# Reading an antibody interface on a WYL domain-containing protein

A single proline in a target loop touches both chains of this antibody: heavy-chain tyrosines lie against it on one side, light-chain isoleucines on the other. Around it are an asparagine, a run of backbone edges and several arginines. The target is a WYL domain-containing protein from Brevibacillus, and the binder is an antibody Fv, made of VH and VL.

Target: MKYRCAPRVHVRVRDMFDPQTIETAPNGEMTVRTTMADDEWLTGMLLSYGDSVQVLAPDFIRQRIADTAKKMLACYETDQKR

Starting design: VH: EVQLVESGGGLVQPGGSLRLSCAASGFTFSSYPMNWVRQAPGKGLEWVSYILYDGSNTYYADSVKGRFTISRDNAKNSLYLQMNSLRAEDTAVYYCARVLPVGEEEGINGGLDYWGQGTLVTVSS VL: DIVMTQSPLSLPVTPGEPASISCRSSQSLLDSDGYTFLDWYLQKPGQSPQLLIYLASNRLSGVPDRFSGSGSGTDFTLKISRVEAEDVGVYYCMQITETITFGQGTRLEIK

Modelled complex:
Amino acid sequence: MKYRCAPRVHVRVRDMFDPQTIETAPNGEMTVRTTMADDEWLTGMLLSYGDSVQVLAPDFIRQRIADTAKKMLACYETDQKR
Amino acid sequence: EVQLVESGGGLVQPGGSLRLSCAASGFTFSSYPMNWVRQAPGKGLEWVSYILYDGSNTYYADSVKGRFTISRDNAKNSLYLQMNSLRAEDTAVYYCARVLPVGEEEGINGGLDYWGQGTLVTVSS
Amino acid sequence: DIVMTQSPLSLPVTPGEPASISCRSSQSLLDSDGYTFLDWYLQKPGQSPQLLIYLASNRLSGVPDRFSGSGSGTDFTLKISRVEAEDVGVYYCMQITETITFGQGTRLEIK
Repeated sequence: MKYRCAPRVHVRVRDMFDPQTIETAPNGEMTVRTTMADDEWLTGMLLSYGDSVQVLAPDFIRQRIADTAKKMLACYETDQKR
Repeated sequence: EVQLVESGGGLVQPGGSLRLSCAASGFTFSSYPMNWVRQAPGKGLEWVSYILYDGSNTYYADSVKGRFTISRDNAKNSLYLQMNSLRAEDTAVYYCARVLPVGEEEGINGGLDYWGQGTLVTVSS
Repeated sequence: DIVMTQSPLSLPVTPGEPASISCRSSQSLLDSDGYTFLDWYLQKPGQSPQLLIYLASNRLSGVPDRFSGSGSGTDFTLKISRVEAEDVGVYYCMQITETITFGQGTRLEIK
């Protein structure tokens, strides 16, 4: 599994992940490569970063994050009905 | 006063080895990623290598991969370039250069804001 | 492999007149956080290179305001509003992503 980390979470990611899983490119872009179990905790952990962490691979995790974000947005759009 | 001083250049035969040093002062060396950039006589700039502030990530131009090794000693405020299997096309002035951290929480790298004076490496039979 | 292409390669200018240098990258230099990783450098005769512009448009402190950078994606421009004699040298654009690549250089000369 591979994630891209926005600059605003770089300190938090360095504190949370094994340094050997973290790669920092010459422009400062941080990616994390891990082998993690695919469970509900993984999805929750990724979502806790909001838009500051982007799943790059695999595609089925990317799709799950996208679908969950759509459902979360829909919860707040119902305020206009009443 | 940020200062970067390269040393270790000289004349070497093809196939030989040379180690360049860059002595840093006037800033917290261990907080900055560093680069080597070279310039062949009368030619343009060519990036050689990059090292992250703690040495954990290194990157190389394709032209030097497998032959050159970048390293740093943060306790000595020093950057190094070990050059092996030297070729005539490695003849150049070699600069060390500091990365400028910018953006949110200084989490991205801007340009190379300070450069040394360079050290000349000549690879000739 | 990101290729950086500068034009013109030689730029004779009359003092007091504007100058414009183009740089094109083979791939977009814009990241997903909105940063554009393009620098401009000047190397004056007999000197080490010096940073002028970083992140496409940010002037380094101490660089005269007659220098400006613009562009996005793949097309970038360095402008000098009024060229002075001290501006003579070779101008390089540089990309910084997972690799680092310089353009070929543009030699600015007084004619």

Residues are numbered sequentially along each chain. Every structure and every outcome below is computed by a structure prediction model, not measured, so real binding remains unknown.

The proline is target Pro26. In the starting model, VH Tyr50 and Tyr59 and VL Ile96 and Ile100 pack on it. Nearby, VH Tyr53 hydrogen-bonds to target Arg14, and VL Asp33 forms a salt bridge with target Arg4. Each step changes the parent sequence, meaning the best design so far.

## 1. VH Y53I

What happens when Tyr53, in CDR-H2, becomes isoleucine?

Predicted affinity falls, and the parent sequence stays. Tyr53 hydrogen-bonds to target Arg14; Ile53 is not placed reliably by the model. A likely reason is that isoleucine's purely hydrocarbon side chain cannot replace that polar contact.

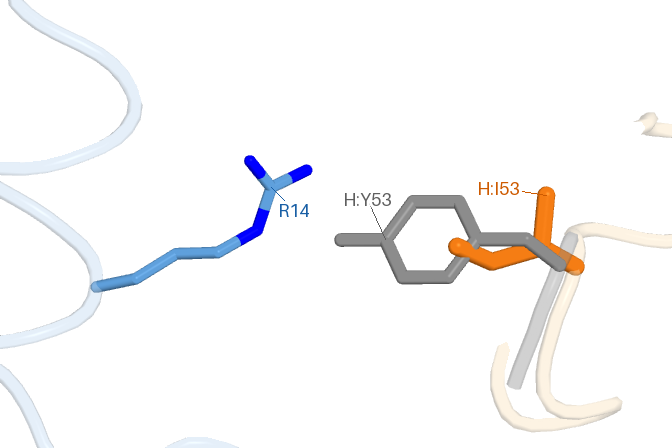
VH Y53I near target Arg14, with the old side chain in gray, the new one in orange and the target in blue. Here and below, any dashes link polar atoms that lie close in one sampled model; a bond that most other predictions lack is treated as absent in the text.

## 2. VL D31R + D33F

Two aspartates in CDR-L1 become an arginine and a phenylalanine. How does the light chain's grip change?

Predicted affinity rises, and both mutations enter the parent sequence. Asp31 has no steady contact, whereas Arg31 packs on target Glu29 and forms a salt bridge with it, despite lying near the like-charged Arg4. Asp33 gives up its salt bridge with Arg4; Phe33 instead packs across target Arg4, Cys5, Ala6, Ser52, Val53 and Gln54. The broad aromatic surface and the new charge pairing probably both help, but the step cannot divide the credit.

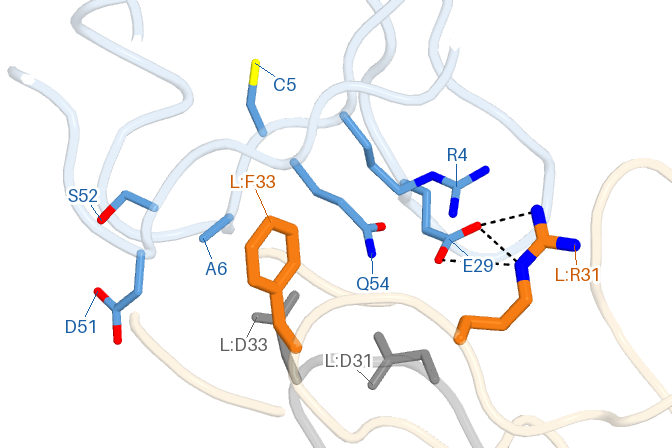
VL D31R and D33F beside target Arg4, Cys5, Ala6, Glu29, Asp51, Ser52 and Gln54.

## 3. VL F33S + L60A + I96M

Can serine stand in for Phe33 while Leu60, in CDR-L2, and Ile96, in CDR-L3, also change?

Predicted affinity falls, so none of the three is kept. Ser33 only grazes target Pro7 and Glu29, losing the packing of Phe33. Met96 still packs on Pro26 but loses Asn27, including a backbone hydrogen bond. Position 60 makes no steady contact either way. Serine is probably too small to cover the phenylalanine's surface, though the drop belongs to the whole set.

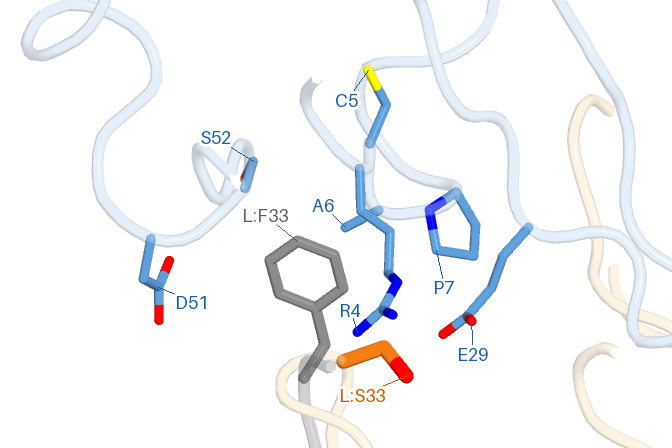
VL F33S with target Arg4, Cys5, Ala6, Pro7, Glu29, Asp51 and Ser52.

## 4. VH Y50M + VL R31N + F33L

Suppose Tyr50, in CDR-H2, becomes methionine while Arg31 and Phe33 become asparagine and leucine. Does the site hold?

Predicted affinity falls sharply, and the parent sequence is unchanged. It has Tyr50 on target Pro26, Arg31 paired with Glu29, and Phe33 spread over the Arg4 to Ala6 strand and its neighbors. None of the replacements is placed with confidence. Losing two aromatic rings and a charge together may be too much, but the individual costs cannot be separated.

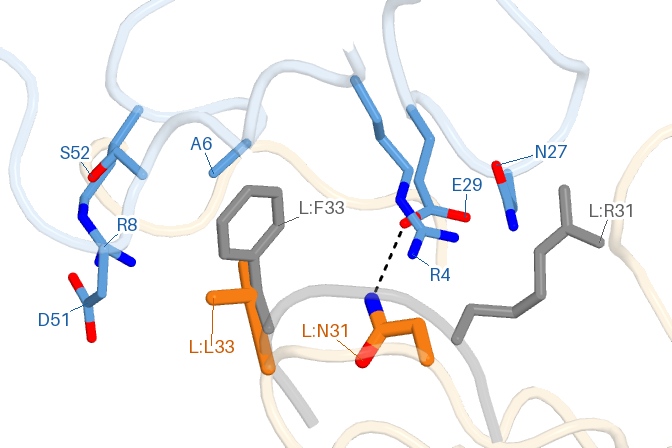
VL R31N and F33L near target Arg4, Ala6, Arg8, Asn27, Glu29, Asp51 and Ser52.

## 5. VH E104K + E105Q

What if two neighboring acids in CDR-H3 lose their negative charge, one of them becoming a lysine?

Predicted affinity holds about level, so the parent sequence stays. Glu104 packs on target Arg8 and forms a salt bridge with it, while Glu105 makes only slight contact with Pro7 and Arg8. Neither Lys104 nor Gln105 has a steady contact. The salt bridge may therefore contribute little, although the contacts do not show what offsets its loss.

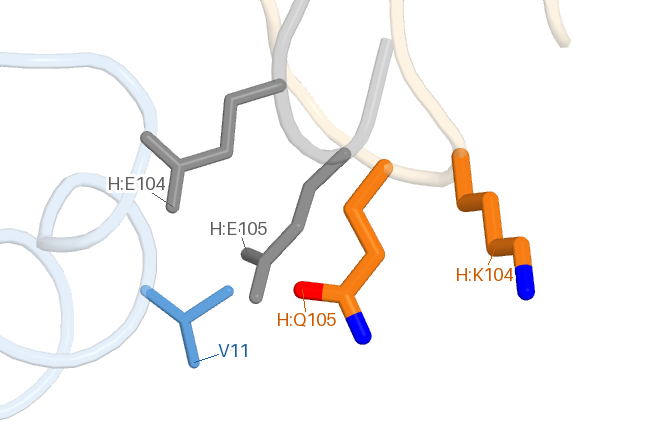
VH E104K and E105Q near target Val11, with the old binder laid onto the new pose.

## 6. VL F33W + I96M

Would a larger aromatic ring at position 33 do more, with methionine at position 96?

Predicted affinity falls, and neither mutation is carried forward. Trp33 keeps target Arg4, Cys5 and Ala6, and adds Glu29 and a hydrogen bond to the backbone of Asp51. It loses Ser52, Val53 and Gln54. Met96 keeps Pro26 but loses its contacts with Asn27. The bulkier ring may simply fit this surface less well, though Met96 could share the blame.

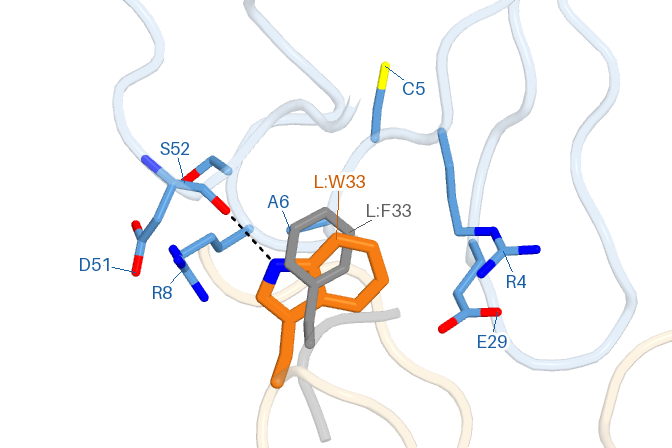
VL F33W with target Arg4, Cys5, Ala6, Arg8, Glu29, Asp51 and Ser52.

## 7. VH N57Y + VL S32A

Asn57, in CDR-H2, becomes tyrosine, and Ser32, in CDR-L1, becomes alanine. Is the added bulk useful?

Predicted affinity falls; the parent sequence remains. Asn57 hydrogen-bonds to the backbone of target Thr24. Tyr57 bonds to the backbone of Ile22 instead and packs on Ile22, Glu23 and Thr24. Ala32 loses Ser32's hydrogen bonds to Arg4 and Gln54, keeping only packing on Gln54. More contact at one position does not rescue the pair, and the contacts do not settle which mutation costs more.

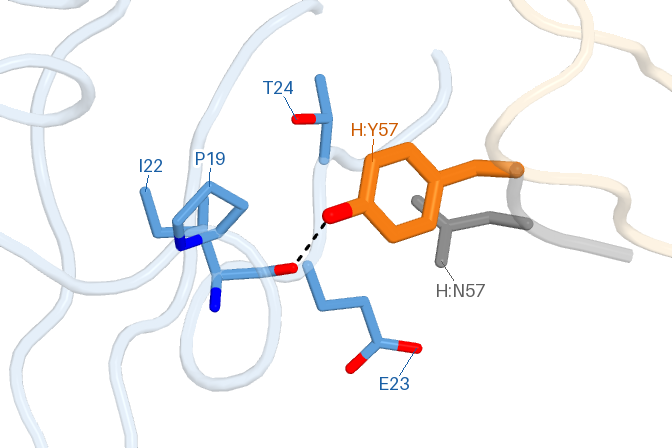
VH N57Y beside target Pro19, Ile22, Glu23 and Thr24.

## 8. VL F33G + T97Q

What remains if position 33 has no side chain, and Thr97, in CDR-L3, becomes glutamine?

Predicted affinity falls, so both mutations are set aside. Gly33 makes backbone hydrogen bonds to target Arg8 and Asp51, but the packing of Phe33 is gone. Position 97 has the same slight contacts before and after. The missing side chain is the likelier cause, since backbone bonds alone do not seem to make up for it.

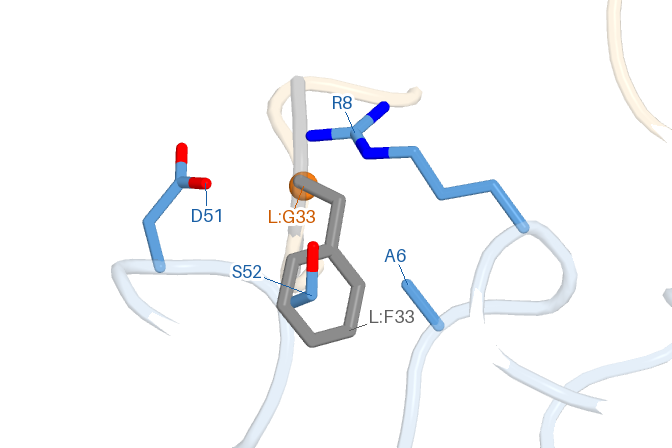
VL F33G near target Ala6, Arg8, Asp51 and Ser52, with the old binder laid onto the new pose.

## 9. VH L52Y + V99T + VL I96M

Do three changes, in CDR-H2, CDR-H3 and CDR-L3, add up to anything?

Predicted affinity is essentially unchanged, and the parent sequence stays. Tyr52 keeps Leu52's packing on target Thr24 and gains a hydrogen bond to Arg14. Position 99 has no steady contact in either form. Met96 keeps the backbone hydrogen bond to Asn27 and packs there, but leaves Pro26. The gain and the loss may cancel; the set does not prove it.

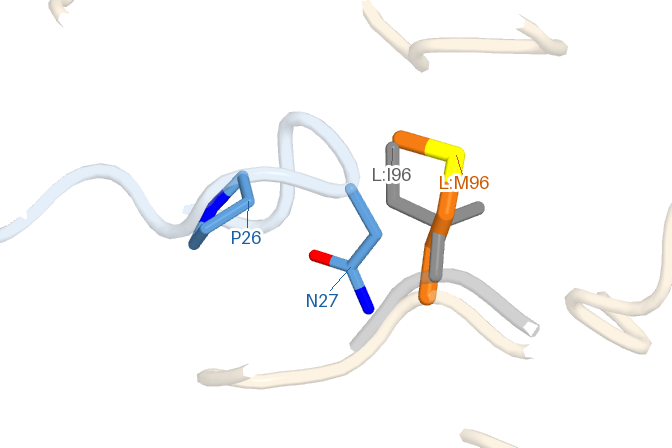
VL I96M with target Pro26 and Asn27.

## 10. VH E104D + VL F33I + E98D

Here two glutamates are shortened to aspartate, and Phe33 becomes isoleucine. Can the interface absorb this?

Predicted affinity falls sharply, and nothing is carried forward. Asp104 loses Glu104's contacts with target Arg8. Ile33 packs only on Ala6, where Phe33 covers a wide patch. Asp98 lightly touches Ala25 and Pro26, whereas Glu98 sits near the like-charged Glu29. Isoleucine's smaller, non-aromatic surface is a plausible contributor, but the three effects remain entangled.

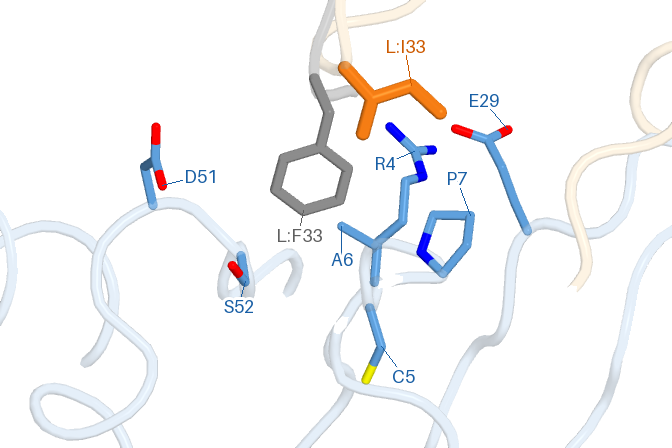
VL F33I with target Arg4, Cys5, Ala6, Pro7, Glu29, Asp51 and Ser52.

## 11. VH I108T + VL S32P + L60A

What follows when Ile108, in CDR-H3, becomes threonine, Ser32 becomes proline and Leu60 becomes alanine?

Predicted affinity rises, and all three join the parent sequence. Thr108, like Ile108, makes only slight contacts. Pro32 still packs on target Arg4 but loses the hydrogen bonds to Arg4 and Gln54. Position 60 stays clear of the target. Elsewhere, VH Tyr53 gains contacts with His10, and VH Asp54 gains a salt bridge with Arg14. These may support the rise, but no single mutation can claim it.

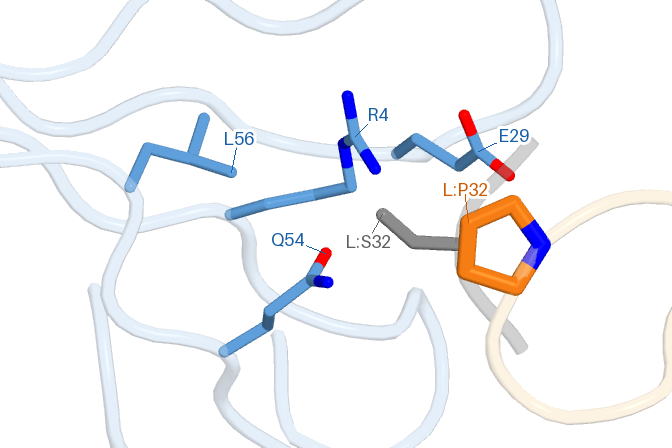
VL S32P near target Arg4, Glu29, Gln54 and Leu56.

## 12. VH Y50F

Does Tyr50 need its hydroxyl group?

Predicted affinity stays about the same, so the parent sequence keeps Tyr50. Both Tyr50 and Phe50 pack on target Pro26. The shared aromatic ring, rather than the hydroxyl, probably does the work here.

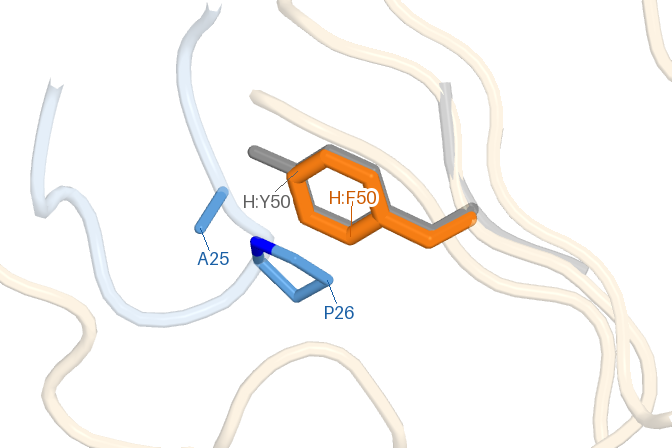
VH Y50F beside target Ala25 and Pro26.

## 13. VH G107L + VL I96L

Can a leucine in CDR-H3 find a useful surface while Ile96 also becomes leucine?

Predicted affinity barely moves, and neither mutation is retained. Gly107 has only slight contacts; Leu107 packs on target His10 and makes a backbone-to-backbone hydrogen bond with Pro7. Leu96 keeps its backbone hydrogen bond to Asn27 but loses the packing on Pro26 and Asn27. New contact on one side may offset lost contact on the other.

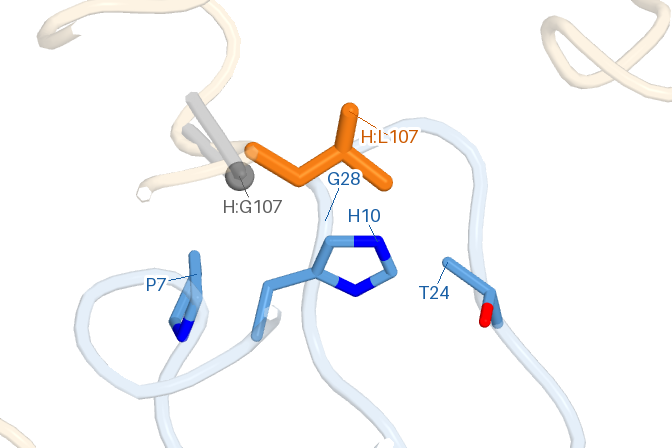
VH G107L near target Pro7, His10, Thr24 and Gly28.

## 14. VL R31Y + F33N

What if Arg31 becomes aromatic and Phe33 becomes polar?

Predicted affinity falls sharply; the parent sequence keeps both residues. There, Arg31 has its salt bridge with target Glu29, and Phe33 packs from Arg4 to Ala6 and from Asp51 to Gln54. Neither Tyr31 nor Asn33 is placed reliably. The likely loss is a charge pairing plus a broad nonpolar contact, in shares this step cannot reveal.

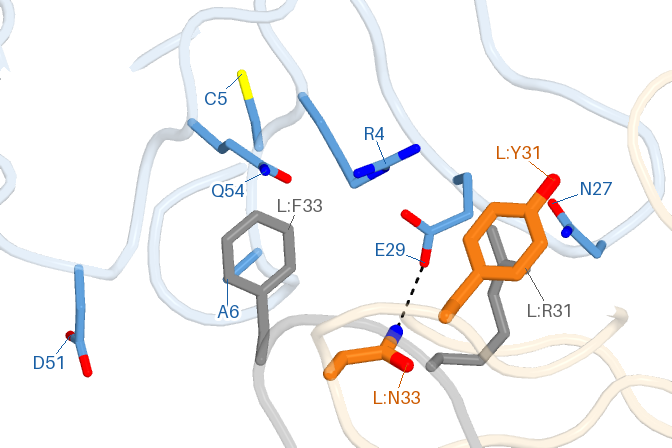
VL R31Y and F33N with target Arg4, Cys5, Ala6, Asn27, Glu29, Asp51 and Gln54.

## 15. VH E105D

Glu105, in CDR-H3, now hydrogen-bonds to the backbone of target Val11 and Arg12. What does a shorter acid do?

Predicted affinity rises, and Asp105 enters the parent sequence. It keeps those two bonds, adds one to the backbone of His10, and packs on Arg8, Val9, His10 and Val11, where Glu105 packs on Val11 alone. The shorter side chain, still negatively charged, probably fits closer to this stretch.

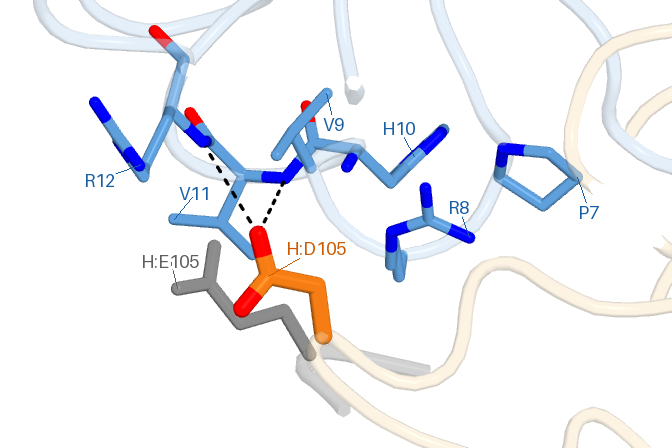
VH E105D with target Pro7, Arg8, Val9, His10, Val11 and Arg12.

## What this target wants from a binder

The design from step 15 is the overall best, with predicted affinity far above the start.

Final design: VH: EVQLVESGGGLVQPGGSLRLSCAASGFTFSSYPMNWVRQAPGKGLEWVSYILYDGSNTYYADSVKGRFTISRDNAKNSLYLQMNSLRAEDTAVYYCARVLPVGEDEGTNGGLDYWGQGTLVTVSS VL: DIVMTQSPLSLPVTPGEPASISCRSSQSLLRPFGYTFLDWYLQKPGQSPQLLIYLASNRASGVPDRFSGSGSGTDFTLKISRVEAEDVGVYYCMQITETITFGQGTRLEIK

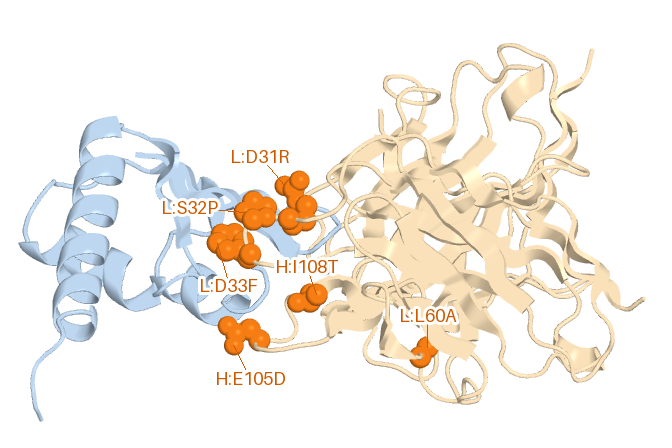
The whole final complex, with the target in pale blue, the binder in pale orange and the side chains that differ from the start as orange spheres.

The predictions favor phenylalanine at VL 33, packed over target Arg4 to Ala6 and Asp51 to Gln54. Serine, leucine, tryptophan, glycine, isoleucine and asparagine all appear in steps that fall, though always with companions. Arginine at VL 31 suits target Glu29; asparagine and tyrosine there also coincide with sharp falls, again in company.

On the heavy chain, the predictions favor an aromatic ring at position 50 against Pro26, tyrosine at position 53 near His10 and Arg14, and aspartate at position 105 along the His10 to Arg12 backbone. The isoleucine at 53 and the aspartate at 105 are tested alone, so those lessons are the clearest.

Other positions look more forgiving. Methionine or leucine at VL 96 can appear without a net loss, and the salt bridge from VH Glu104 to Arg8 seems dispensable in one combination. Proline at VL 32 is accepted within a winning set. What the predictions advise against is trading the ring at VL 33 for something small or polar, or assuming that more contacts always mean stronger binding.